Biochemist: The target is a GntR C-terminal domain-containing protein from Streptomyces, possibly just one domain of it: MRLAETQDPAVLASLREHHRAMTTAVTADDPAELTAADMRFHETLVACLRNQRLERTSRTLLVETRMCLARLEGHYSMPQEAVDEHADIVGAIESADVTAVIKAVGDHMTNAAELLDRLHAQRTA

The starting minibinder is: QTFLEVFRSMGVDEKYIEELAKVFRELAKFAINNDDDDEEDEAFYEKLERLRKLIEKMIRDGSPEIIPALAYLIFLDMIYEFIQQ

Co-folded model of the target and the binder:
């Protein structure tokens, strides 16, 4: 169903491109591009649901997120481990293993929430 | 472990956490249960505007400015729970 839409070669190519952009941004020490590429990766996944309302909700939240991060002057930092999680998601999709995809995405979301919590704690310590 | 616990650890008022969860549930019902008409688009856009205003109010009331990113993660996690419906 939704997994079949992620098997579209154009979708897989887009995901690989956005992950590659994240890797390049880490190498170039470009946190603004790193954040933008991460957001494009997740928007591509949301688009696979083919639900305009979900896509618009995603876009609204991303706009608010970018506005807030711009005010923080790019202090948001993503470690290489988090970038590597995006490759794990792509690999699970390429394997067409629904259980692996759900696990990879779920683990990534949990790890991202814990990362935000740690970044917040560091700024208040 | 839950996203709600992360909000609490950041010092977000429980009333905002409850209101945010309610708005997300309402948005999910519009998005998942309906693919049909334009009249419901107005109701959907009103709920979406309420979400935006709630986030801005939380920040004005002293909640951390990374709250929108956490709200986005909750949205994505909620969507992936509905994939199998």
């Amino acid at each position: 169903m939704r997994l079949a839409e992620t098997q579209d070669p154009a979708v897989l190519a887009s995901l690989r491109e956005h992950h590659r952009a994240m890797t390049t941004a880490v190498t170039a020490d470009d946190p603004a591009e790193l954040t933008a590429a991460d957001m494009r990766f997740h928007e591509t996944l949301v688009a696979c649901l083919r639900n305009q309302r979900l896509e618009r909700t995603s876009r609204t939240l991303l706009v608010e997120t970018r506005m807030c991060l711009a005010r923080l002057e790019g202090h948001y930092s993503m470690p290489q481990e988090a970038v590597d999680e995006h490759a794990d998601i792509v690999g699970a999709i390429e394997s067409a293993d629904v259980t692996a995809v759900i696990k990879a995405v779920g683990d990534h979301m949990t790890n991202a929430a814990e990362l935000l919590d740690r970044l917040h704690a560091q700024r208040t310590a | 472990q839950t996203f709600l616990e992360v909000f609490r650890s950041m010092g977000v008022d429980e009333k905002y956490i409850e209101e945010l969860a309610k708005v997300f549930r309402e948005l999910a019902k519009f998005a998942i249960n309906n693919d049909d008409d334009d009249e419901e688009d107005e109701a959907f856009y009103e709920k979406l505007e309420r979400l935006r205003k709630l986030i801005e109010k939380m920040i004005r009331d002293g909640s951390p400015e990374i709250i929108p990113a956490l709200a986005y993660l909750i949205f994505l996690d909620m969507i992936y729970e509905f994939i199998q419906q």

Structural biologist: Every structure and verdict on binding here is predicted by computation, and none is measured.

Biochemist: The first candidate is Arg52Glu. In the binder's third helix, Arg52 rests against the target's Glu64. What does reversing the charge do?

Structural biologist: The prediction is essentially level, so the starting sequence remains the working design. Glu52 lies against the target's Thr60 instead. A positive charge seems dispensable here.

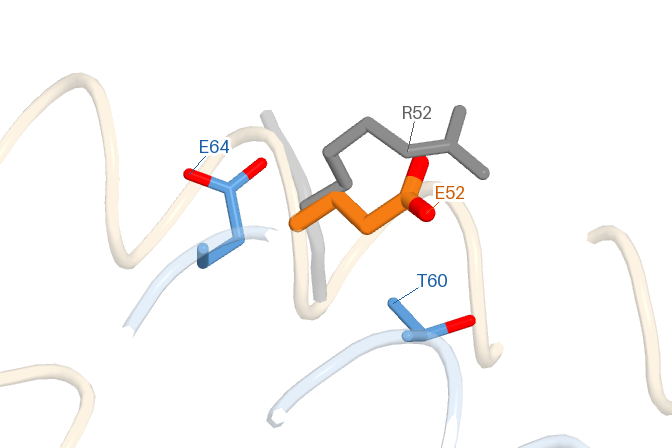
Arg52Glu near the target's Thr60 and Glu64, with the old side chain gray, the new one orange and target residues blue. In every panel, a dashed line is a polar contact in that particular model; the description keeps to bonds found in a majority of the models.

Biochemist: What about Ala71Gly, in the fourth helix? The alanine only grazes the target's Leu61.

Structural biologist: It comes out behind in the prediction, and we keep alanine. No reliable bound arrangement emerges. Glycine's flexibility may weaken the helix that supplies much of the interface.

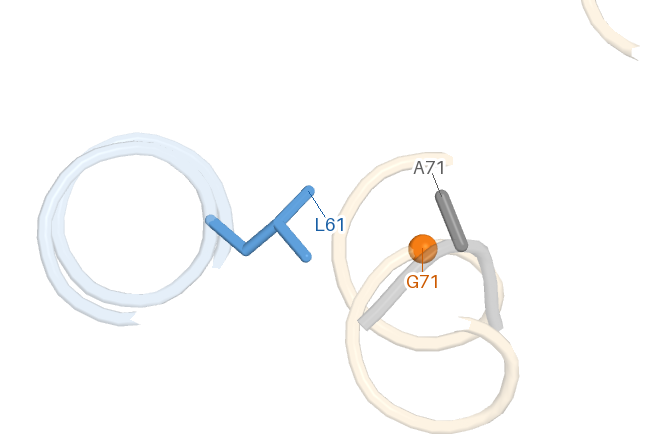
Ala71Gly beside the target's Leu61.

Biochemist: And Pro68Ala? Near the start of that helix, the proline meets the target's Glu64 and Cys68, and its backbone hydrogen-bonds to Thr65.

Structural biologist: That is a predicted loss, so proline stays. The binder's placement is again uncertain, leaving no contacts to interpret. The rigid ring may help set up the helix's first turn.

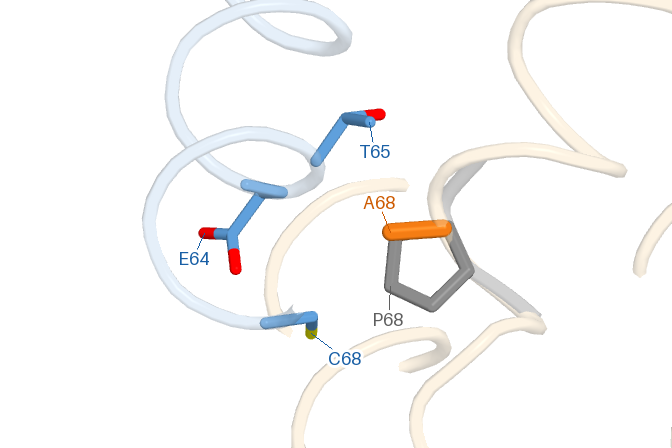
Pro68Ala with the target's Glu64, Thr65 and Cys68.

Biochemist: At the other end of the helix, Ile83 just brushes the target's Met1 and Leu49. How does Ile83Met fare?

Structural biologist: It comes out ahead in the prediction and becomes the working design. Met83 settles against the target's Leu3 and Leu49. Without isoleucine's branch next to the backbone, it may fit both the helix and this hydrophobic patch more easily.

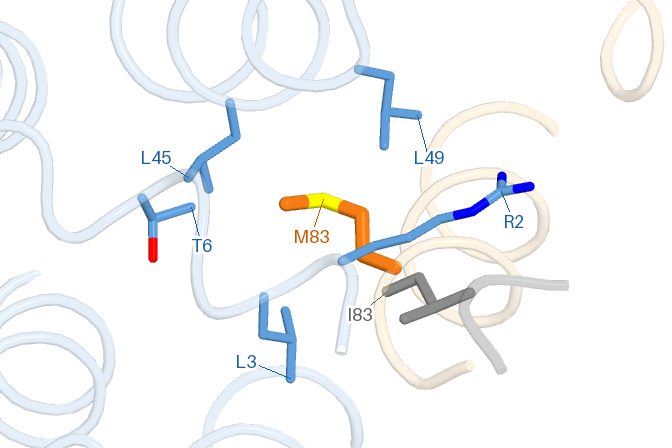
Ile83Met near the target's Leu3, Leu45 and Leu49.

Biochemist: Take Glu65Asp+Leu76Tyr. Loop residue Glu65 forms a salt bridge with the target's Arg71, while Leu76, in the fourth helix, contacts its His42 and Met109.

Structural biologist: The score hardly moves, and neither is adopted. Asp65 trades the bridge for a hydrogen bond to the target's His120, and the new tyrosine retains Met109. Both could be tolerated, or their effects could cancel.

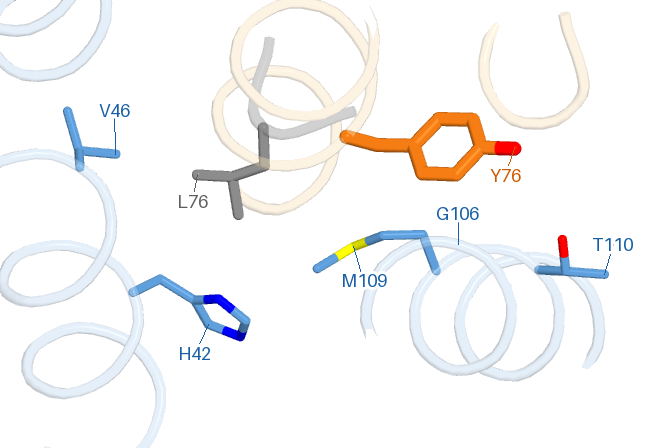
Leu76Tyr among the target's His42, Val46 and Met109.

Biochemist: Asp41, in the third helix, makes a salt bridge with the target's Arg53. What happens with Asp41Ala?

Structural biologist: The candidate is inferior by the score, so aspartate remains. Alanine scarcely reaches Arg53 and cannot balance its charge, which probably explains the drop.

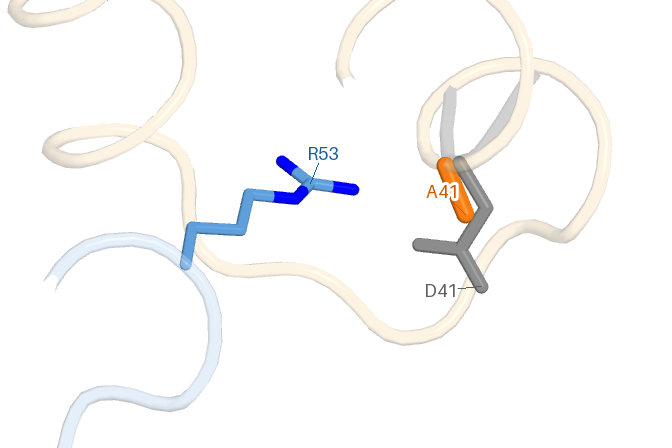
Asp41Ala facing the target's Arg53.

Biochemist: How about Met10Gln, in the first helix? The methionine lies against the target's Leu116 and His120.

Structural biologist: It falls behind in the prediction and is dropped. Gln10 hydrogen-bonds to the target's Asp117 and His120 but leaves Leu116. Exposed hydrogen bonds compete with water, and may not repay the lost hydrophobic contact.

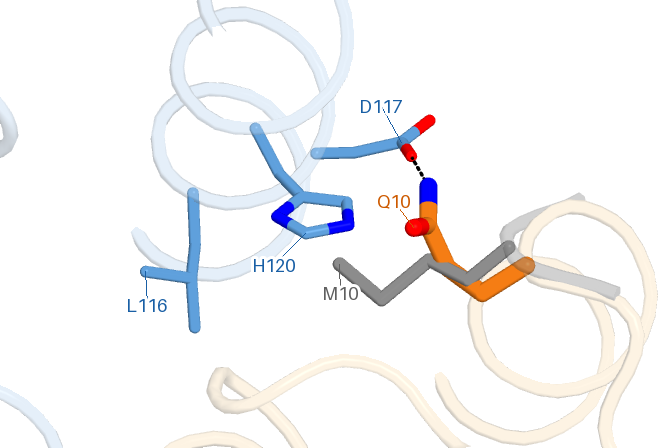
Met10Gln with the target's Leu116, Asp117 and His120.

Biochemist: In the third helix, Leu48 spans the target's Arg56, Thr57 and Thr60. What does Leu48Met give?

Structural biologist: A predicted loss, so leucine is retained. Methionine holds on to Thr57 alone. Leucine's forked tip appears to cover this surface better than a slender, flexible chain.

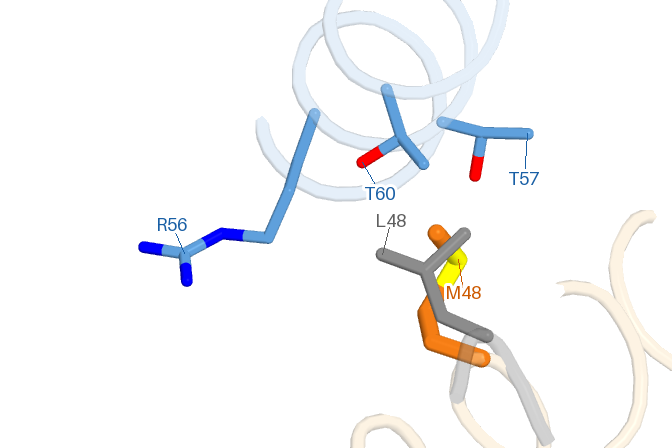
Leu48Met against the target's Arg56, Thr57 and Thr60.

Biochemist: Consider Ala31Ile, in the second helix. The alanine touches the target's Leu54 and makes a backbone hydrogen bond to Asn51.

Structural biologist: This candidate is far superior by the score and takes over as the working design. Ile31 keeps both interactions and adds contact with the target's Arg53, as does the binder's Phe30. The larger side chain probably fills space between Leu54 and the arginine's hydrocarbon stem.

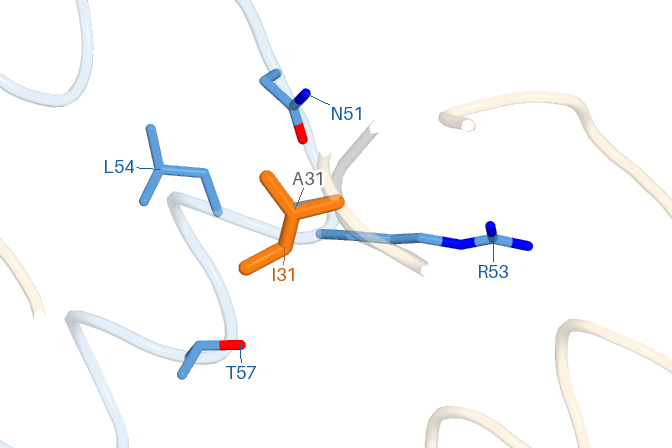
Ala31Ile near the target's Asn51, Arg53 and Leu54.

Biochemist: Met83 now rests on the target's Leu49. What about Met83Leu?

Structural biologist: The prediction is about even, and methionine stays. Leucine only skims the target's Met1, Arg2, Leu49 and Leu54, so close packing may not be the whole story here. Both residues suit a helix better than the original isoleucine.

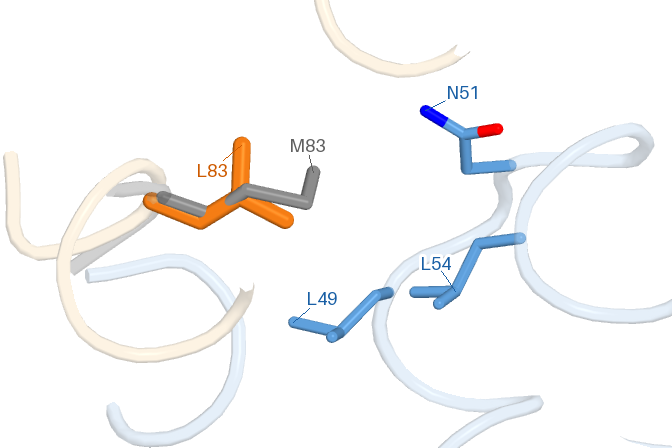
Met83Leu near the target's Leu49, Asn51 and Leu54.

Biochemist: And Glu40Gln+Tyr72Glu? Glu40, in the third helix, now hardly reaches the target's Arg53. Tyr72, in the fourth, nestles among the target's His42, Ser58, Leu61 and Leu62.

Structural biologist: Together they bring a large predicted loss and are discarded. Gln40 remains marginal. Glu72 hydrogen-bonds to Ser58 and touches Leu61, but loses His42 and Leu62. I suspect the charge replacing an aromatic ring in a partly hydrophobic site, though neither substitution appears alone.

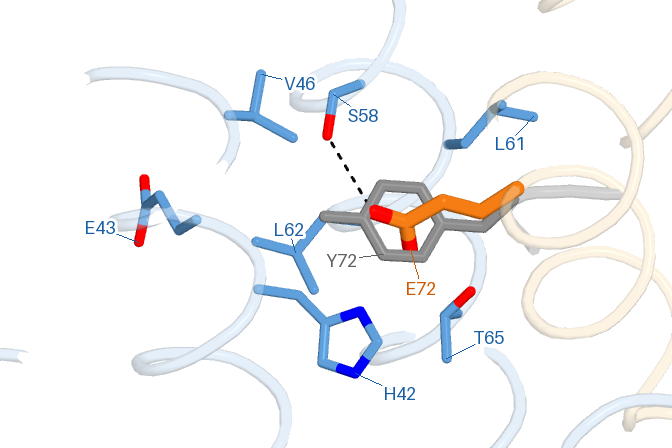
Tyr72Glu among the target's His42, Ser58, Leu61 and Leu62.

Biochemist: What of Pro68Ser? The proline currently contacts the target's Glu64, Thr65 and Cys68, with its backbone bond to Thr65.

Structural biologist: Serine is inferior by the score, so proline stays. All those contacts survive and cannot explain the result, although some weaken elsewhere. Taken with the alanine candidate, this suggests proline's rigidity matters.

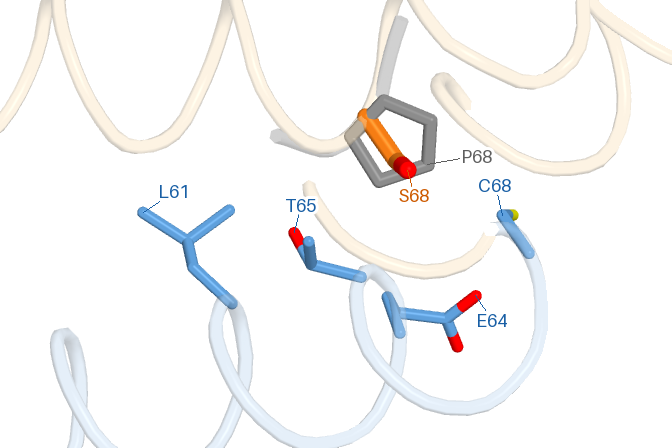
Pro68Ser with the target's Glu64, Thr65 and Cys68.

Biochemist: Near the binder's C-terminus, Gln84 touches the target's Arg2, Leu3 and Ile102 and hydrogen-bonds to the Leu3 backbone. How does Gln84His compare?

Structural biologist: It comes out behind in the prediction and is set aside. Histidine retains only Ile102. Its ring probably cannot position a polar atom for that backbone bond as glutamine does.

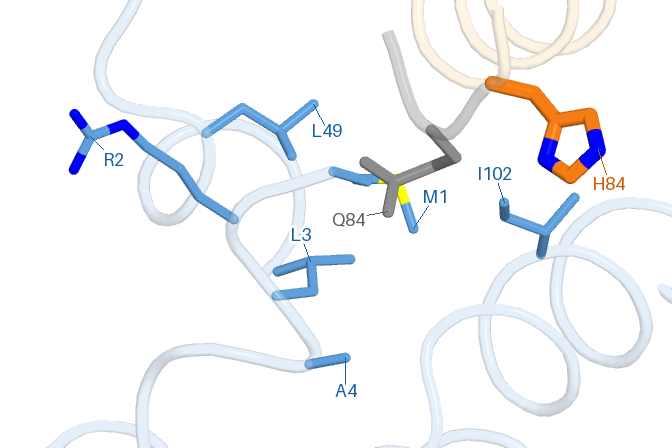
Gln84His near the target's Arg2, Leu3 and Ile102.

Biochemist: Then Ala69Arg+Gln84Glu. Ala69, early in the fourth helix, makes a backbone hydrogen bond to the target's Thr65, and Gln84 has the contacts we just discussed.

Structural biologist: The pair yields a large predicted gain, and both enter the working design. Arg69 keeps the backbone bond, lies along the target's Thr65 and Leu116, and forms a salt bridge with Asp38. Glu84 preserves glutamine's contacts. The new bridge is an appealing explanation, but an acid near the target's Arg2 could also help, so the credit can't be divided.

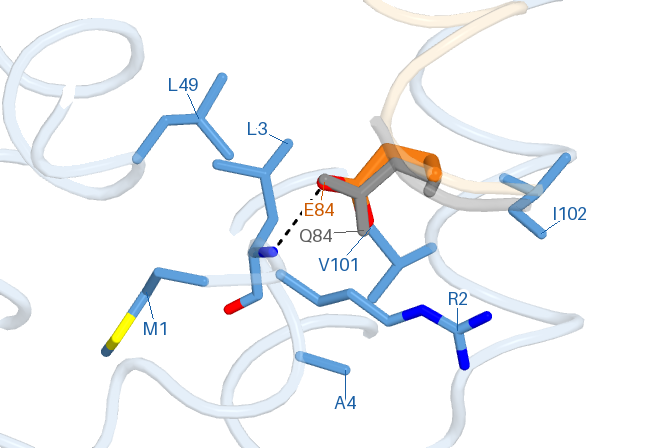
Gln84Glu near the target's Arg2, Leu3 and Ile102.

Biochemist: What about Ala71His+Glu84Arg? Ala71 still just grazes the target's Leu61, while Glu84 meets its Arg2, Leu3 and Ile102 and bonds to the Leu3 backbone.

Structural biologist: This comes out far behind in the prediction, and neither is kept. His71 reaches the target's Thr65, Arg84 finds no stable partner, and the binder shifts position. Crowding at 71, repulsion from the target's Arg2, or both could be responsible.

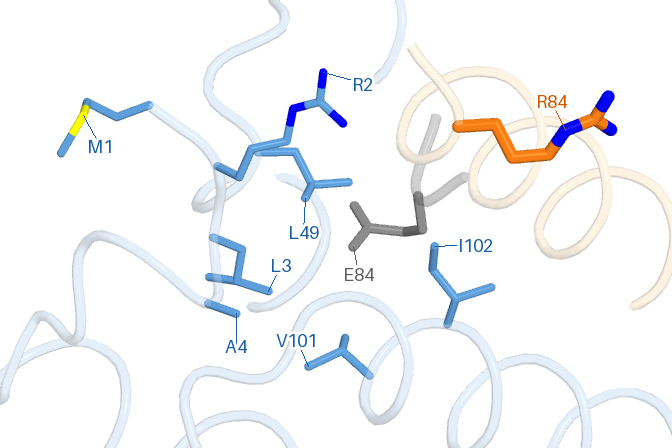
Glu84Arg with the target's Arg2, Leu3 and Ile102.

Biochemist: And Ala71Leu by itself, replacing that same light touch on the target's Leu61?

Structural biologist: The result is a predicted loss, so alanine remains. Leucine meets the target's Glu64 and Thr65, but the binder moves again, and its Phe3 and Val6 lose contact with the target's Thr110 and Asp117. Alanine seems small enough to fit while supporting the helix better than glycine.

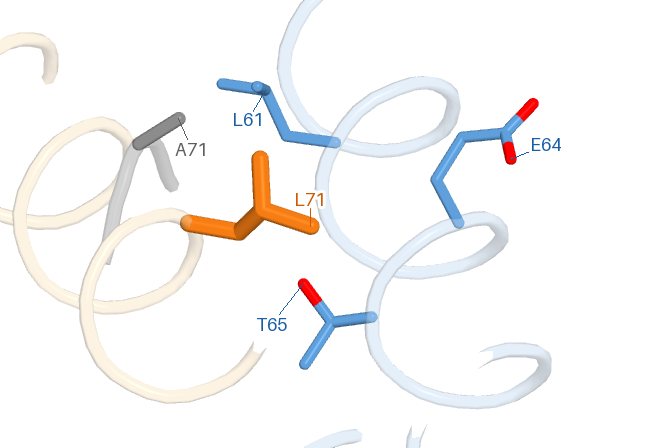
Ala71Leu beside the target's Leu61, Glu64 and Thr65.

Biochemist: Take Leu51Ile+Leu76Ile. Leu51, in the third helix, sits against the target's Leu61, and Leu76 now contacts its Val46 and Met109.

Structural biologist: The candidate is far inferior by the score, and both leucines stay. Ile51 nearly loses Leu61, and Ile76 keeps only Met109. Branching closer to the backbone may shorten their reach and strain the helices, though either substitution could dominate.

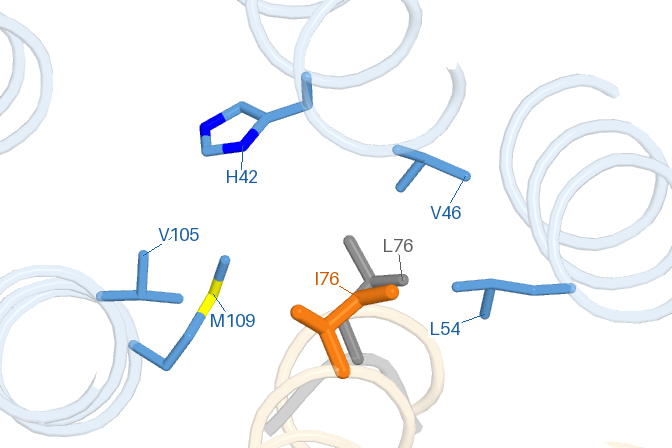
Leu76Ile among the target's His42, Val46 and Met109.

Biochemist: How does Leu73Ile+Glu84Gln do? Leu73, in the fourth helix, touches the target's Met109, Ala112 and Leu116. Glu84 still holds its Arg2, Leu3 and Ile102, with the backbone bond.

Structural biologist: It shows a large predicted loss and is not carried forward. Ile73 exchanges Met109 for the target's Ala113, and Gln84 keeps only Ile102. Glutamine made the fuller set of contacts earlier, so isoleucine may be disturbing the helix's fit, but the pair leaves that unresolved.

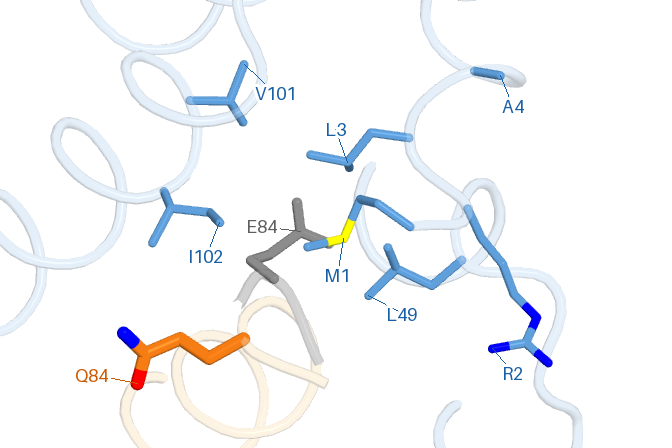
Glu84Gln near the target's Arg2, Leu3 and Ile102.

Biochemist: Which design is best overall?

Structural biologist: The one carrying Ala31Ile+Ala69Arg+Ile83Met+Gln84Glu, which comes out far ahead of the start and has a confidently predicted interface: QTFLEVFRSMGVDEKYIEELAKVFRELAKFIINNDDDDEEDEAFYEKLERLRKLIEKMIRDGSPEIIPRLAYLIFLDMIYEFMEQ

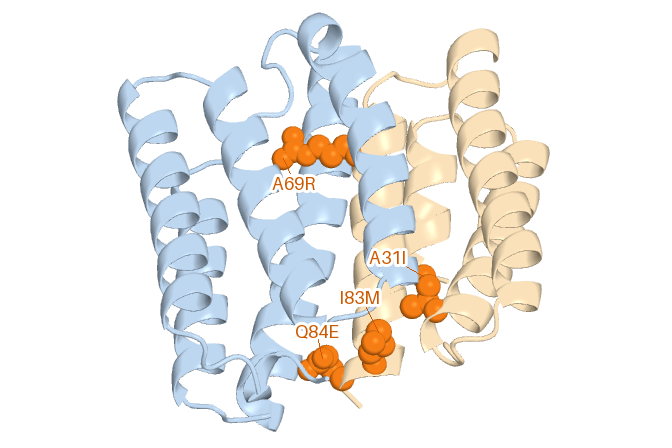
The whole final complex, with the target pale blue, the binder pale orange and side chains that differ from the start as orange spheres.

Biochemist: So what does this target want from a binder?

Structural biologist: The predictions favor a well-seated fourth helix, with rigid Pro68 at its start, small Ala71, aromatic Tyr72, and leucines at 73 and 76 facing the target's Met109. Methionine or leucine serves at 83. Arg69, pairing with the target's Asp38, and Glu84, bonding to its Leu3 backbone, are favored together.

Around that helix, the predictions favor hydrophobic cover: the binder's Met10 on the target's Leu116, Ile31 on Arg53 and Leu54, Leu48 on Arg56, Thr57 and Thr60, and Leu51 on Leu61. The target's Arg53 also prefers an acid at binder position 41, while position 52 tolerates either charge.

They argue against replacing Pro68, putting glycine or bulk at 71, histidine at 84, or trading hydrophobic contact for hydrogen bonds at 10. On evidence from paired substitutions only, they also discourage glutamate at 72, arginine at 84, and isoleucine in place of the leucines at 51, 73 and 76.